# Editing a nanobody against a STAS domain protein

The target is a STAS domain-containing protein from an unclassified Amycolatopsis.

Target sequence: MARSFKNIDTSGRSSLAVETRHPRPGQALVMVGGEVDLATAPRLADEVNALCRTPHHSVVVDLSGVNFLSVRGIAVLLSLQRHCREASTELSLIFSPAVRRILERLDSSEFFATSELLRPAPMRTGPSCRA

Starting nanobody, numbered sequentially: QVQLQESGGGLVQAGESLRLSCAASGGTSSIDSMGWFRQAPGKEREFVASIARFFRPTYAMDFVKGRFTISRDNSKNTLYLQMNSLKPEDTAVYYCAATSPFTIRMNPDLVDYWGQGTQVTVSS

Predicted starting complex, target first:
């Protein structure tokens, strides 16, 4: 007996809400709620990619309403982190308790084997911070 | 309540090295990033470098590139700043900082907890 895609999509476990606001010029606030799983992570990726197309000095991603975060969802957040690092953008990620527990478990596994080699910050020689 | 205690500051000659430590205690399970700021006399406190708890990304400002290395020991809740090739312009009070959010580049207004600071003086 095959399961319908519609049954998966109507599950409360698959719902995701993403809202992006710009409270000030150069500032973005991304509010995320529900579950970031294999089915919904592409929607988060689309919002993040759209965000990265314009310059910001500050980005906040509020995940306090997220009750599940998949490895694919983590990959989306890591891509945002790399973008912000290269662009010298202030980035803050606010984790829910459920997300924090997931990250703690992954951080203690070999999947996220920590490099004690401190990676040098990307070289930022551009004039964006200087006259 | 989180408490941050810096140590390792002192007087050194230009070109020498120092290692700063910051021991975190209290309710540290909610701290997702730590970092260092510095403040020279008559200047505003400026961000130096940070490291996040998860994924361990680091960020360092260009003025310390290749000279300062930030790291953390998860088992001891201790943050380190290895400062090599020190210059007189590195003279400042260095502050440990912690944020509840995961942050890459810290703004001082977002810092939830500050240490009391440790003096670093680099003579020429």

All structures and effects on binding described here come from computation, not experiment.

## Step 1

In the binder, arginine 56 changes to asparagine in CDR2, and phenylalanine 102 to tryptophan in CDR3. Arg56 has no lasting target contact, while Phe102 rests against the target's Gln81, Leu93 and Phe95, forming a backbone hydrogen bond with Leu93.

The predicted effect is positive, and both edits are kept. Trp102 retains those contacts and adds target Leu91, whereas Asn56 only grazes the target. The larger ring may cover this hydrophobic strand better, though neither edit is tested alone.

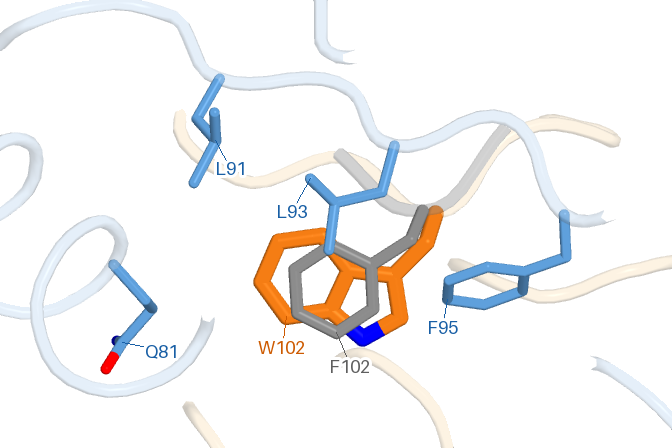
Phenylalanine 102 to tryptophan beside target Gln81, Leu91, Leu93 and Phe95, with the old side chain gray, the new one orange and the target's residues blue. Dashes in these pictures mark polar contacts in a single prediction; the text follows the consensus of the predictions, so the two can differ.

## Step 2

Two CDR2 residues change: phenylalanine 54 to glycine and phenylalanine 55 to glycine. Phe54 lies against the target's Phe95, Leu103, Glu104, Asp107 and Phe112, and Phe55 against its Ile74, Leu78, Leu93, Leu103 and Phe112.

The predicted effect is strongly negative, so the step 1 design stands. No reliable binding arrangement emerges, probably because glycine leaves nothing to fill this largely hydrophobic patch.

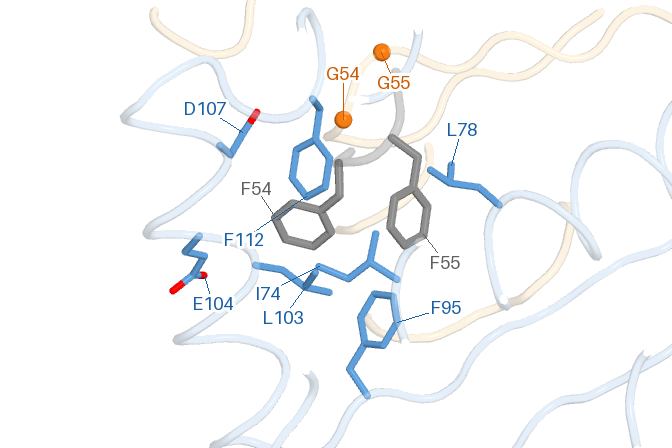
Phenylalanines 54 and 55 to glycine, overlaid on the earlier pose, near target Ile74, Leu78, Phe95, Leu103 and Phe112.

## Step 3

This step takes serine 30 to glycine in CDR1 and threonine 103 to tyrosine in CDR3. Ser30 brushes target Arg100, and Thr103 hydrogen-bonds to target Ser92.

Both are discarded after a large negative predicted effect. Gly30 makes no stable contact, and Tyr103 leans on Ser92 without the hydrogen bond. A small hydroxyl side chain may suit this spot better than a bulky ring.

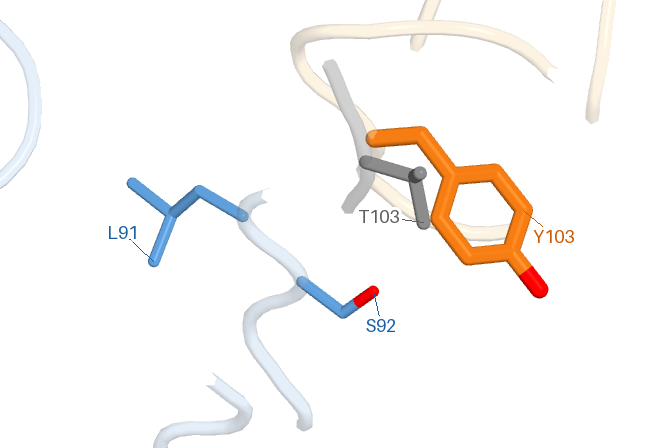
Threonine 103 to tyrosine beside target Leu91 and Ser92.

## Step 4

The edits are phenylalanine 55 to leucine and, also in CDR2, tyrosine 59 to glutamate. Phe55 sits in the hydrophobic patch, and Tyr59 lies against target Arg85.

Here the predicted effect is negative, and neither is kept. Glu59 forms a salt bridge with Arg85. Leu55 touches target Leu78, Phe95 and Leu103 but loses Ile74, Leu93 and Phe112, so poorer filling may outweigh the new charge pair.

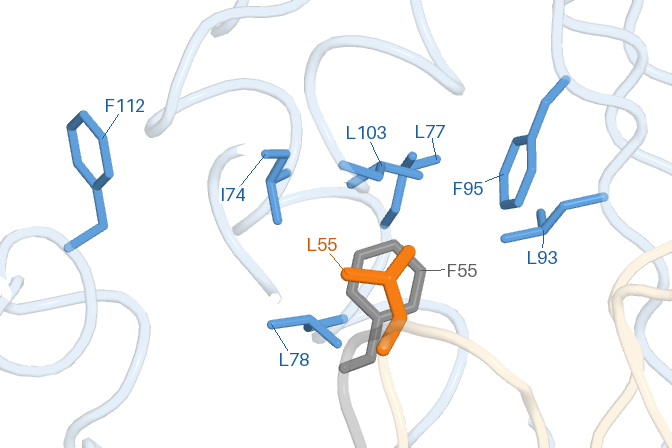
Phenylalanine 55 to leucine among target Ile74, Leu78, Phe95, Leu103 and Phe112.

## Step 5

Next come phenylalanine 55 to valine and, in CDR3, arginine 105 to isoleucine. Phe55 reaches the target's helices, while Arg105 touches target Ser88 and Glu90 and hydrogen-bonds to the Ser88 backbone.

The pair has a strongly negative predicted effect and is dropped. The binder cannot be placed with confidence. Valine is probably too short for the patch, and isoleucine's side chain cannot donate a hydrogen bond.

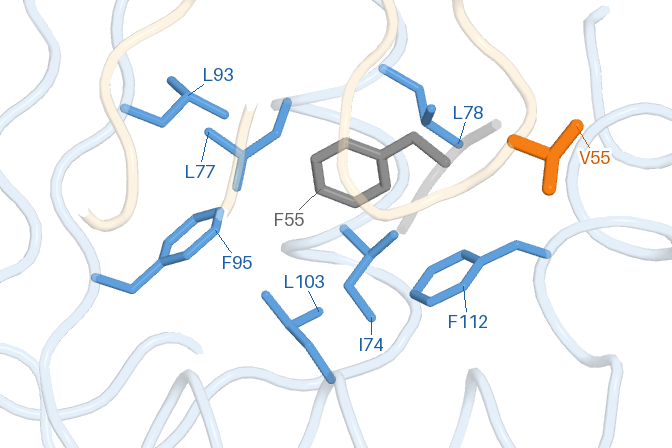
Phenylalanine 55 to valine, overlaid on the earlier pose, near target Ile74, Leu78, Leu103 and Phe112.

## Step 6

The binder's serine 30 changes to arginine, and phenylalanine 55 to asparagine. Ser30 only skims target Arg100, whereas Phe55 is surrounded by nonpolar target side chains.

The predicted effect is again strongly negative, leaving the best design so far unchanged. The placement is uncertain. Asparagine presumably suits an oily surface poorly, and Arg30 could repel Arg100.

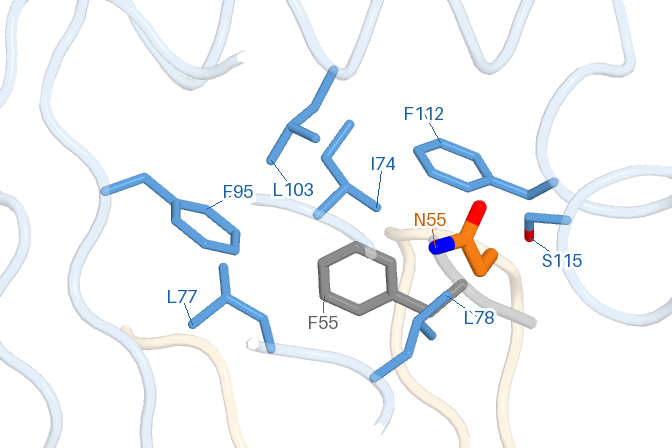
Phenylalanine 55 to asparagine, overlaid on the earlier pose, near target Ile74, Leu78, Leu103 and Phe112.

## Step 7

Phenylalanine 54 goes to glycine, and tryptophan 102 back to phenylalanine. The binder's two rings both touch target Phe95, and Trp102 pairs its backbone with target Leu93.

A large negative predicted effect rules this variant out. The binder docks differently: Phe102 now pairs with Phe95 and touches target Arg100, while Gly54 hardly reaches the surface. Since the starting design pairs Phe102 with Leu93, losing ring 54 is the likelier cause.

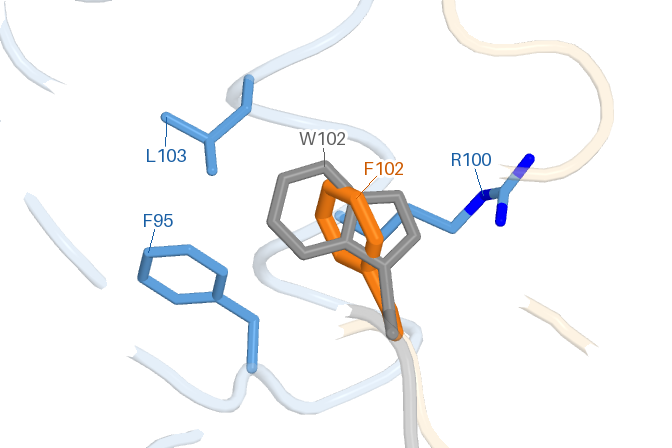
Tryptophan 102 to phenylalanine near target Phe95, Arg100 and Leu103, with the old binder overlaid on the new pose.

## Step 8

The edits are proline 57 to alanine in CDR2 and proline 101 to leucine in CDR3. Pro57 grazes target Gln81, and Pro101 grazes target Leu93 and Ile94.

With a positive predicted effect, this becomes the best design so far. Ala57 settles against Gln81 and Leu101 against target Ser92, while the binder's Thr103 gains a hydrogen bond to the target's Leu91 backbone. Removing the rigid prolines may let the loops seat more closely.

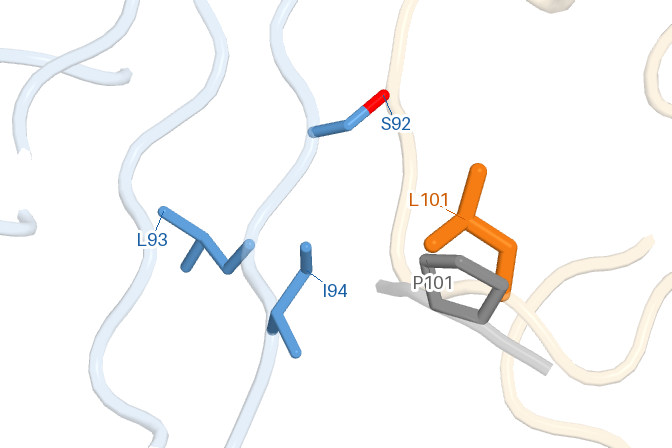
Proline 101 to leucine beside target Ser92, Leu93 and Ile94.

## Step 9

Now phenylalanine 55 changes to tyrosine, and arginine 105 to glutamine. Phe55 nestles among target Ile74, Leu77, Leu93, Phe95, Leu103 and Phe112, and Arg105 bonds to the target's Ser88 backbone.

The predicted effect is strongly negative, so the step 8 design stays. Tyr55 shifts, touching target Leu78 and Phe112 and hydrogen-bonding to the Leu118 backbone. Its hydroxyl may be unwelcome deep in the patch. Gln105 touches target Glu90 but loses Ser88.

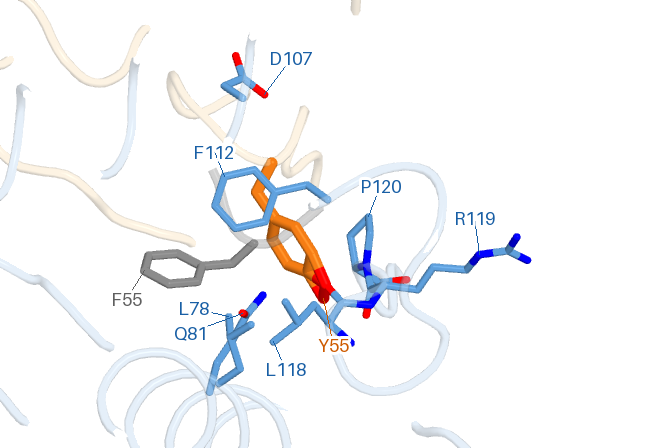
Phenylalanine 55 to tyrosine near target Leu78, Phe112 and Leu118.

## Step 10

In CDR3, isoleucine 104 changes to leucine and arginine 105 to lysine. Ile104 touches target Arg85 and Leu91, pairing backbones with Leu91, while Arg105 holds target Ser88.

Both edits carry forward, as the predicted effect is positive. The backbone pairing survives, and Leu104 now rests against target Gln81. Lys105 keeps the Ser88 hydrogen bond and also touches Glu90, whose negative charge plausibly suits it. Either edit could account for the gain.

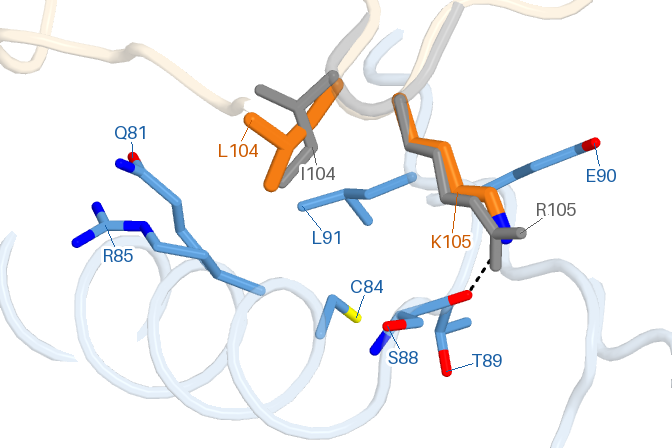
Isoleucine 104 to leucine and arginine 105 to lysine near target Gln81, Ser88, Glu90 and Leu91.

## Step 11

Phenylalanine 54 to glycine and tryptophan 102 to phenylalanine are tried on this newer design. Phe54 spans target Phe95 and nearby helical residues, and Trp102 covers target Leu91, Leu93 and Phe95.

The predicted effect is strongly negative, and the step 10 design remains. No dependable pose is found, suggesting that the intervening edits cannot compensate for the lost aromatic surface.

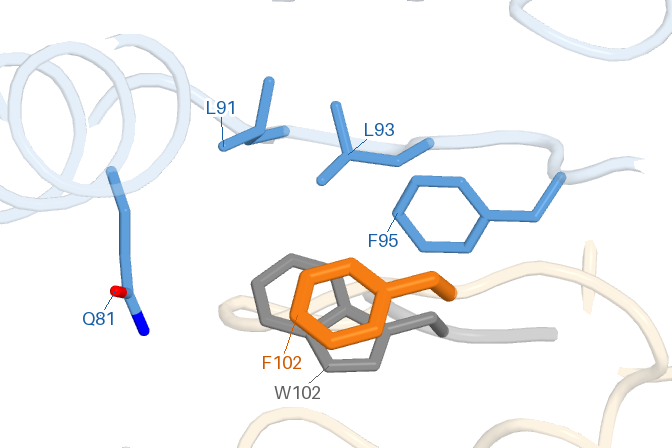
Tryptophan 102 to phenylalanine near target Gln81, Leu91, Leu93 and Phe95.

## Step 12

Two CDR3 edits follow: threonine 103 to arginine and asparagine 107 to tryptophan. Thr103 hydrogen-bonds to target Ser92 and the Leu91 backbone, and Asn107 to target Glu90.

The predicted effect comes out negative, so both are set aside. The bonds to Ser92 and Glu90 persist, but Arg103 loses the Leu91 bond and the binder's Lys105 releases target Ser88. The bulkier residues may disturb the loop's fit.

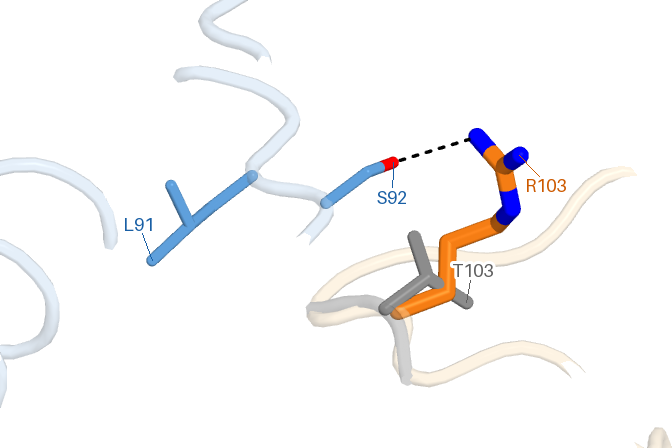
Threonine 103 to arginine beside target Leu91 and Ser92.

## Step 13

The binder's phenylalanine 54 changes to methionine, and phenylalanine 55 to isoleucine. Together, the old rings cover the patch around target Phe95, Leu103 and Phe112.

This variant is dropped for a large negative predicted effect. Met54 loses target Asp107 and Phe112, and Ile55 retains only Leu78 and Phe112. Hydrophobicity alone seems insufficient without the rings' broad, flat shape.

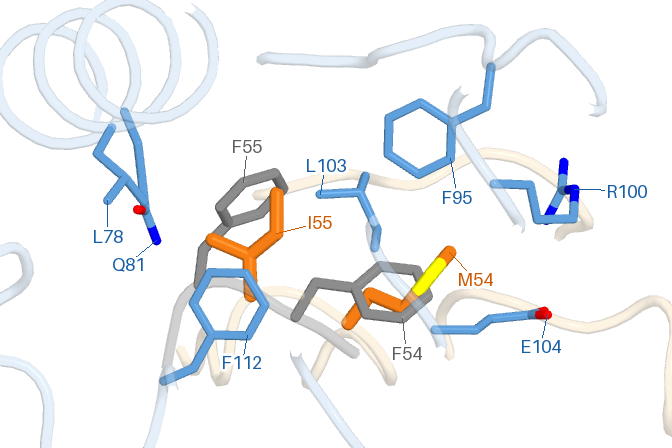
Phenylalanine 54 to methionine and phenylalanine 55 to isoleucine near target Leu78, Phe95, Leu103 and Phe112.

## Step 14

This step takes tryptophan 102 to serine and leucine 104 to threonine. These binder residues pair backbones with target Leu93 and Leu91 respectively, and Leu104 also touches target Gln81.

The predicted effect is strongly negative, and neither edit stays. Both pairings survive, but Ser102 loses Leu91, Thr104 loses Gln81, and the binder's Lys105 leaves target Ser88. Backbone bonds apparently need larger nonpolar side chains alongside them.

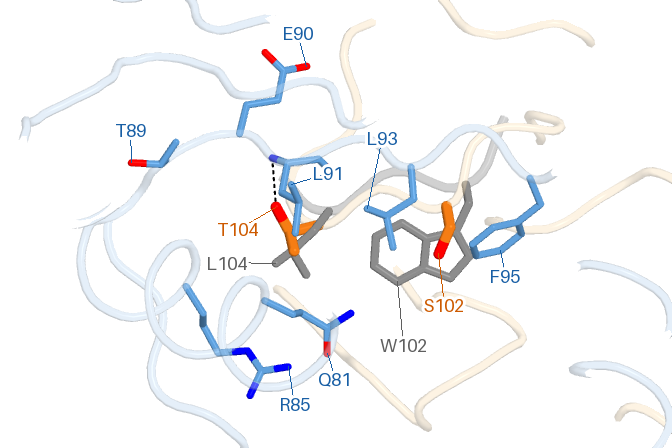
Tryptophan 102 to serine and leucine 104 to threonine near target Gln81, Leu91, Leu93 and Phe95.

## Step 15

Leucine 104 changes to tyrosine, and lysine 105 to asparagine. The binder's Leu104 touches target Gln81 and pairs with Leu91, while Lys105 engages target Ser88 and Glu90.

The predicted effect is large and negative, so the best design so far holds. Tyr104 touches target Cys84, Arg85 and Leu91 but loses the backbone pairing, perhaps through crowding. Asn105, short and uncharged, merely brushes target Thr89 and Glu90.

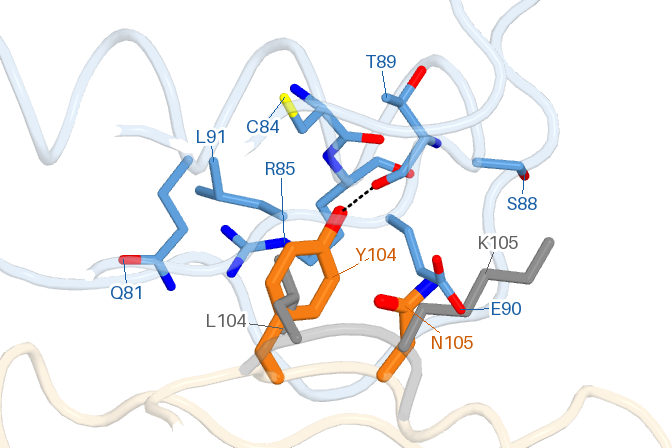
Leucine 104 to tyrosine and lysine 105 to asparagine near target Cys84, Arg85, Ser88, Glu90 and Leu91.

## Step 16

The edits are tyrosine 59 to threonine and leucine 104 to phenylalanine. Tyr59 lies along target Arg85 and hydrogen-bonds to target Ser88, while Leu104 meets target Gln81.

A negative predicted effect means neither is adopted. Thr59 keeps Arg85 but loses Ser88. Phe104 keeps its backbone pairing and adds target Cys84, Arg85 and Leu91, yet the binder's Leu101 and Thr103 lose packing against target Ser92. Those losses may outweigh the added contacts.

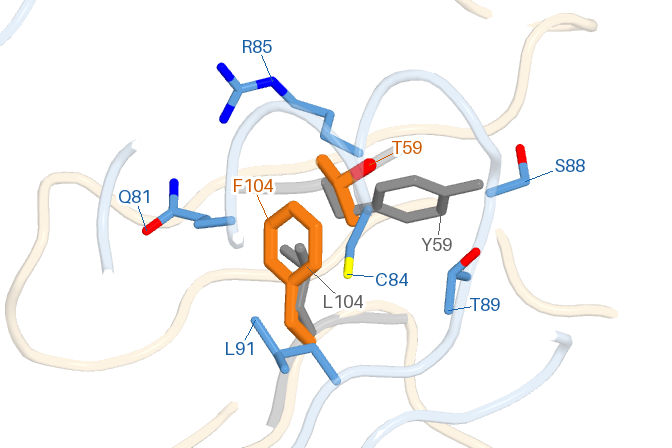
Leucine 104 to phenylalanine and tyrosine 59 to threonine near target Gln81, Cys84, Arg85, Ser88 and Leu91.

## Step 17

In CDR2, phenylalanine 54 changes to tyrosine and tyrosine 59 to asparagine. Phe54 borders target Glu104, and Tyr59 engages target Arg85 and Ser88.

The predicted effect is negative, and the pair is left behind. Tyr54 keeps the ring's contacts and hydrogen-bonds to target Arg100 and Glu104, but the binder's Arg53 loses its salt bridge to Glu104. Asn59 scarcely reaches Arg85. Either loss could explain the result.

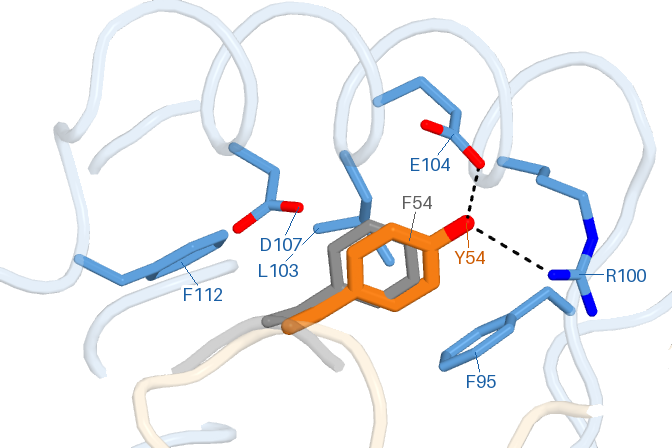
Phenylalanine 54 to tyrosine near target Phe95, Arg100, Leu103 and Glu104.

## Step 18

Phenylalanine 54 changes to valine and, in CDR3, leucine 110 to asparagine. Phe54 stretches from target Phe95 to Glu104 and Asp107, while Leu110 only skims target Ser92.

The predicted effect is strongly negative, and both are discarded. Val54 keeps target Phe95, Leu103 and Phe112 but loses Glu104 and Asp107, and Asn110 makes no lasting contact. Valine is probably too small to replace the ring.

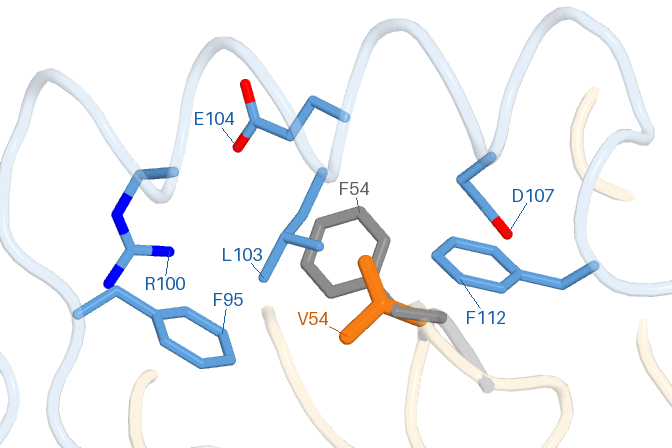
Phenylalanine 54 to valine near target Phe95, Leu103, Glu104, Asp107 and Phe112.

## The resulting design

The best design overall comes from step 10, with Asn56, Ala57, Leu101, Trp102, Leu104 and Lys105. Its interface is confidently modelled, and the predicted effect relative to the start is strongly positive.

Final sequence: QVQLQESGGGLVQAGESLRLSCAASGGTSSIDSMGWFRQAPGKEREFVASIARFFNATYAMDFVKGRFTISRDNSKNTLYLQMNSLKPEDTAVYYCAATSLWTLKMNPDLVDYWGQGTQVTVSS

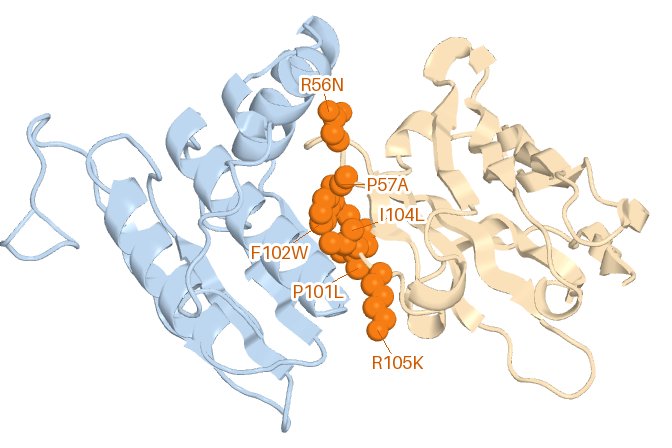
The final complex, with the target pale blue, the binder pale orange and side chains that differ from the start as orange spheres.

## What this target wants

The predictions favor phenylalanine at binder positions 54 and 55, filling the hydrophobic patch around target Ile74, Phe95, Leu103 and Phe112. They also favor a CDR3 whose backbone pairs with target Leu91 and Leu93, carrying a large aromatic at 102, a small hydroxyl side chain at 103 and leucine at 104.

Around this core, the favored design has polar partners: binder Tyr59 for target Ser88, a long, positively charged residue at 105 for Ser88 and Glu90, and Asn107 for Glu90. Binder Asp32 and Arg53 form salt bridges with target Arg100 and Glu104 respectively, though neither is varied here.

The predictions disfavor smaller or more polar replacements at 54 and 55, bulk at 103, rings at 104, and shorter side chains at 59 and 105. Because every step pairs its edits, these preferences are inferences, best supported where a position is tried repeatedly.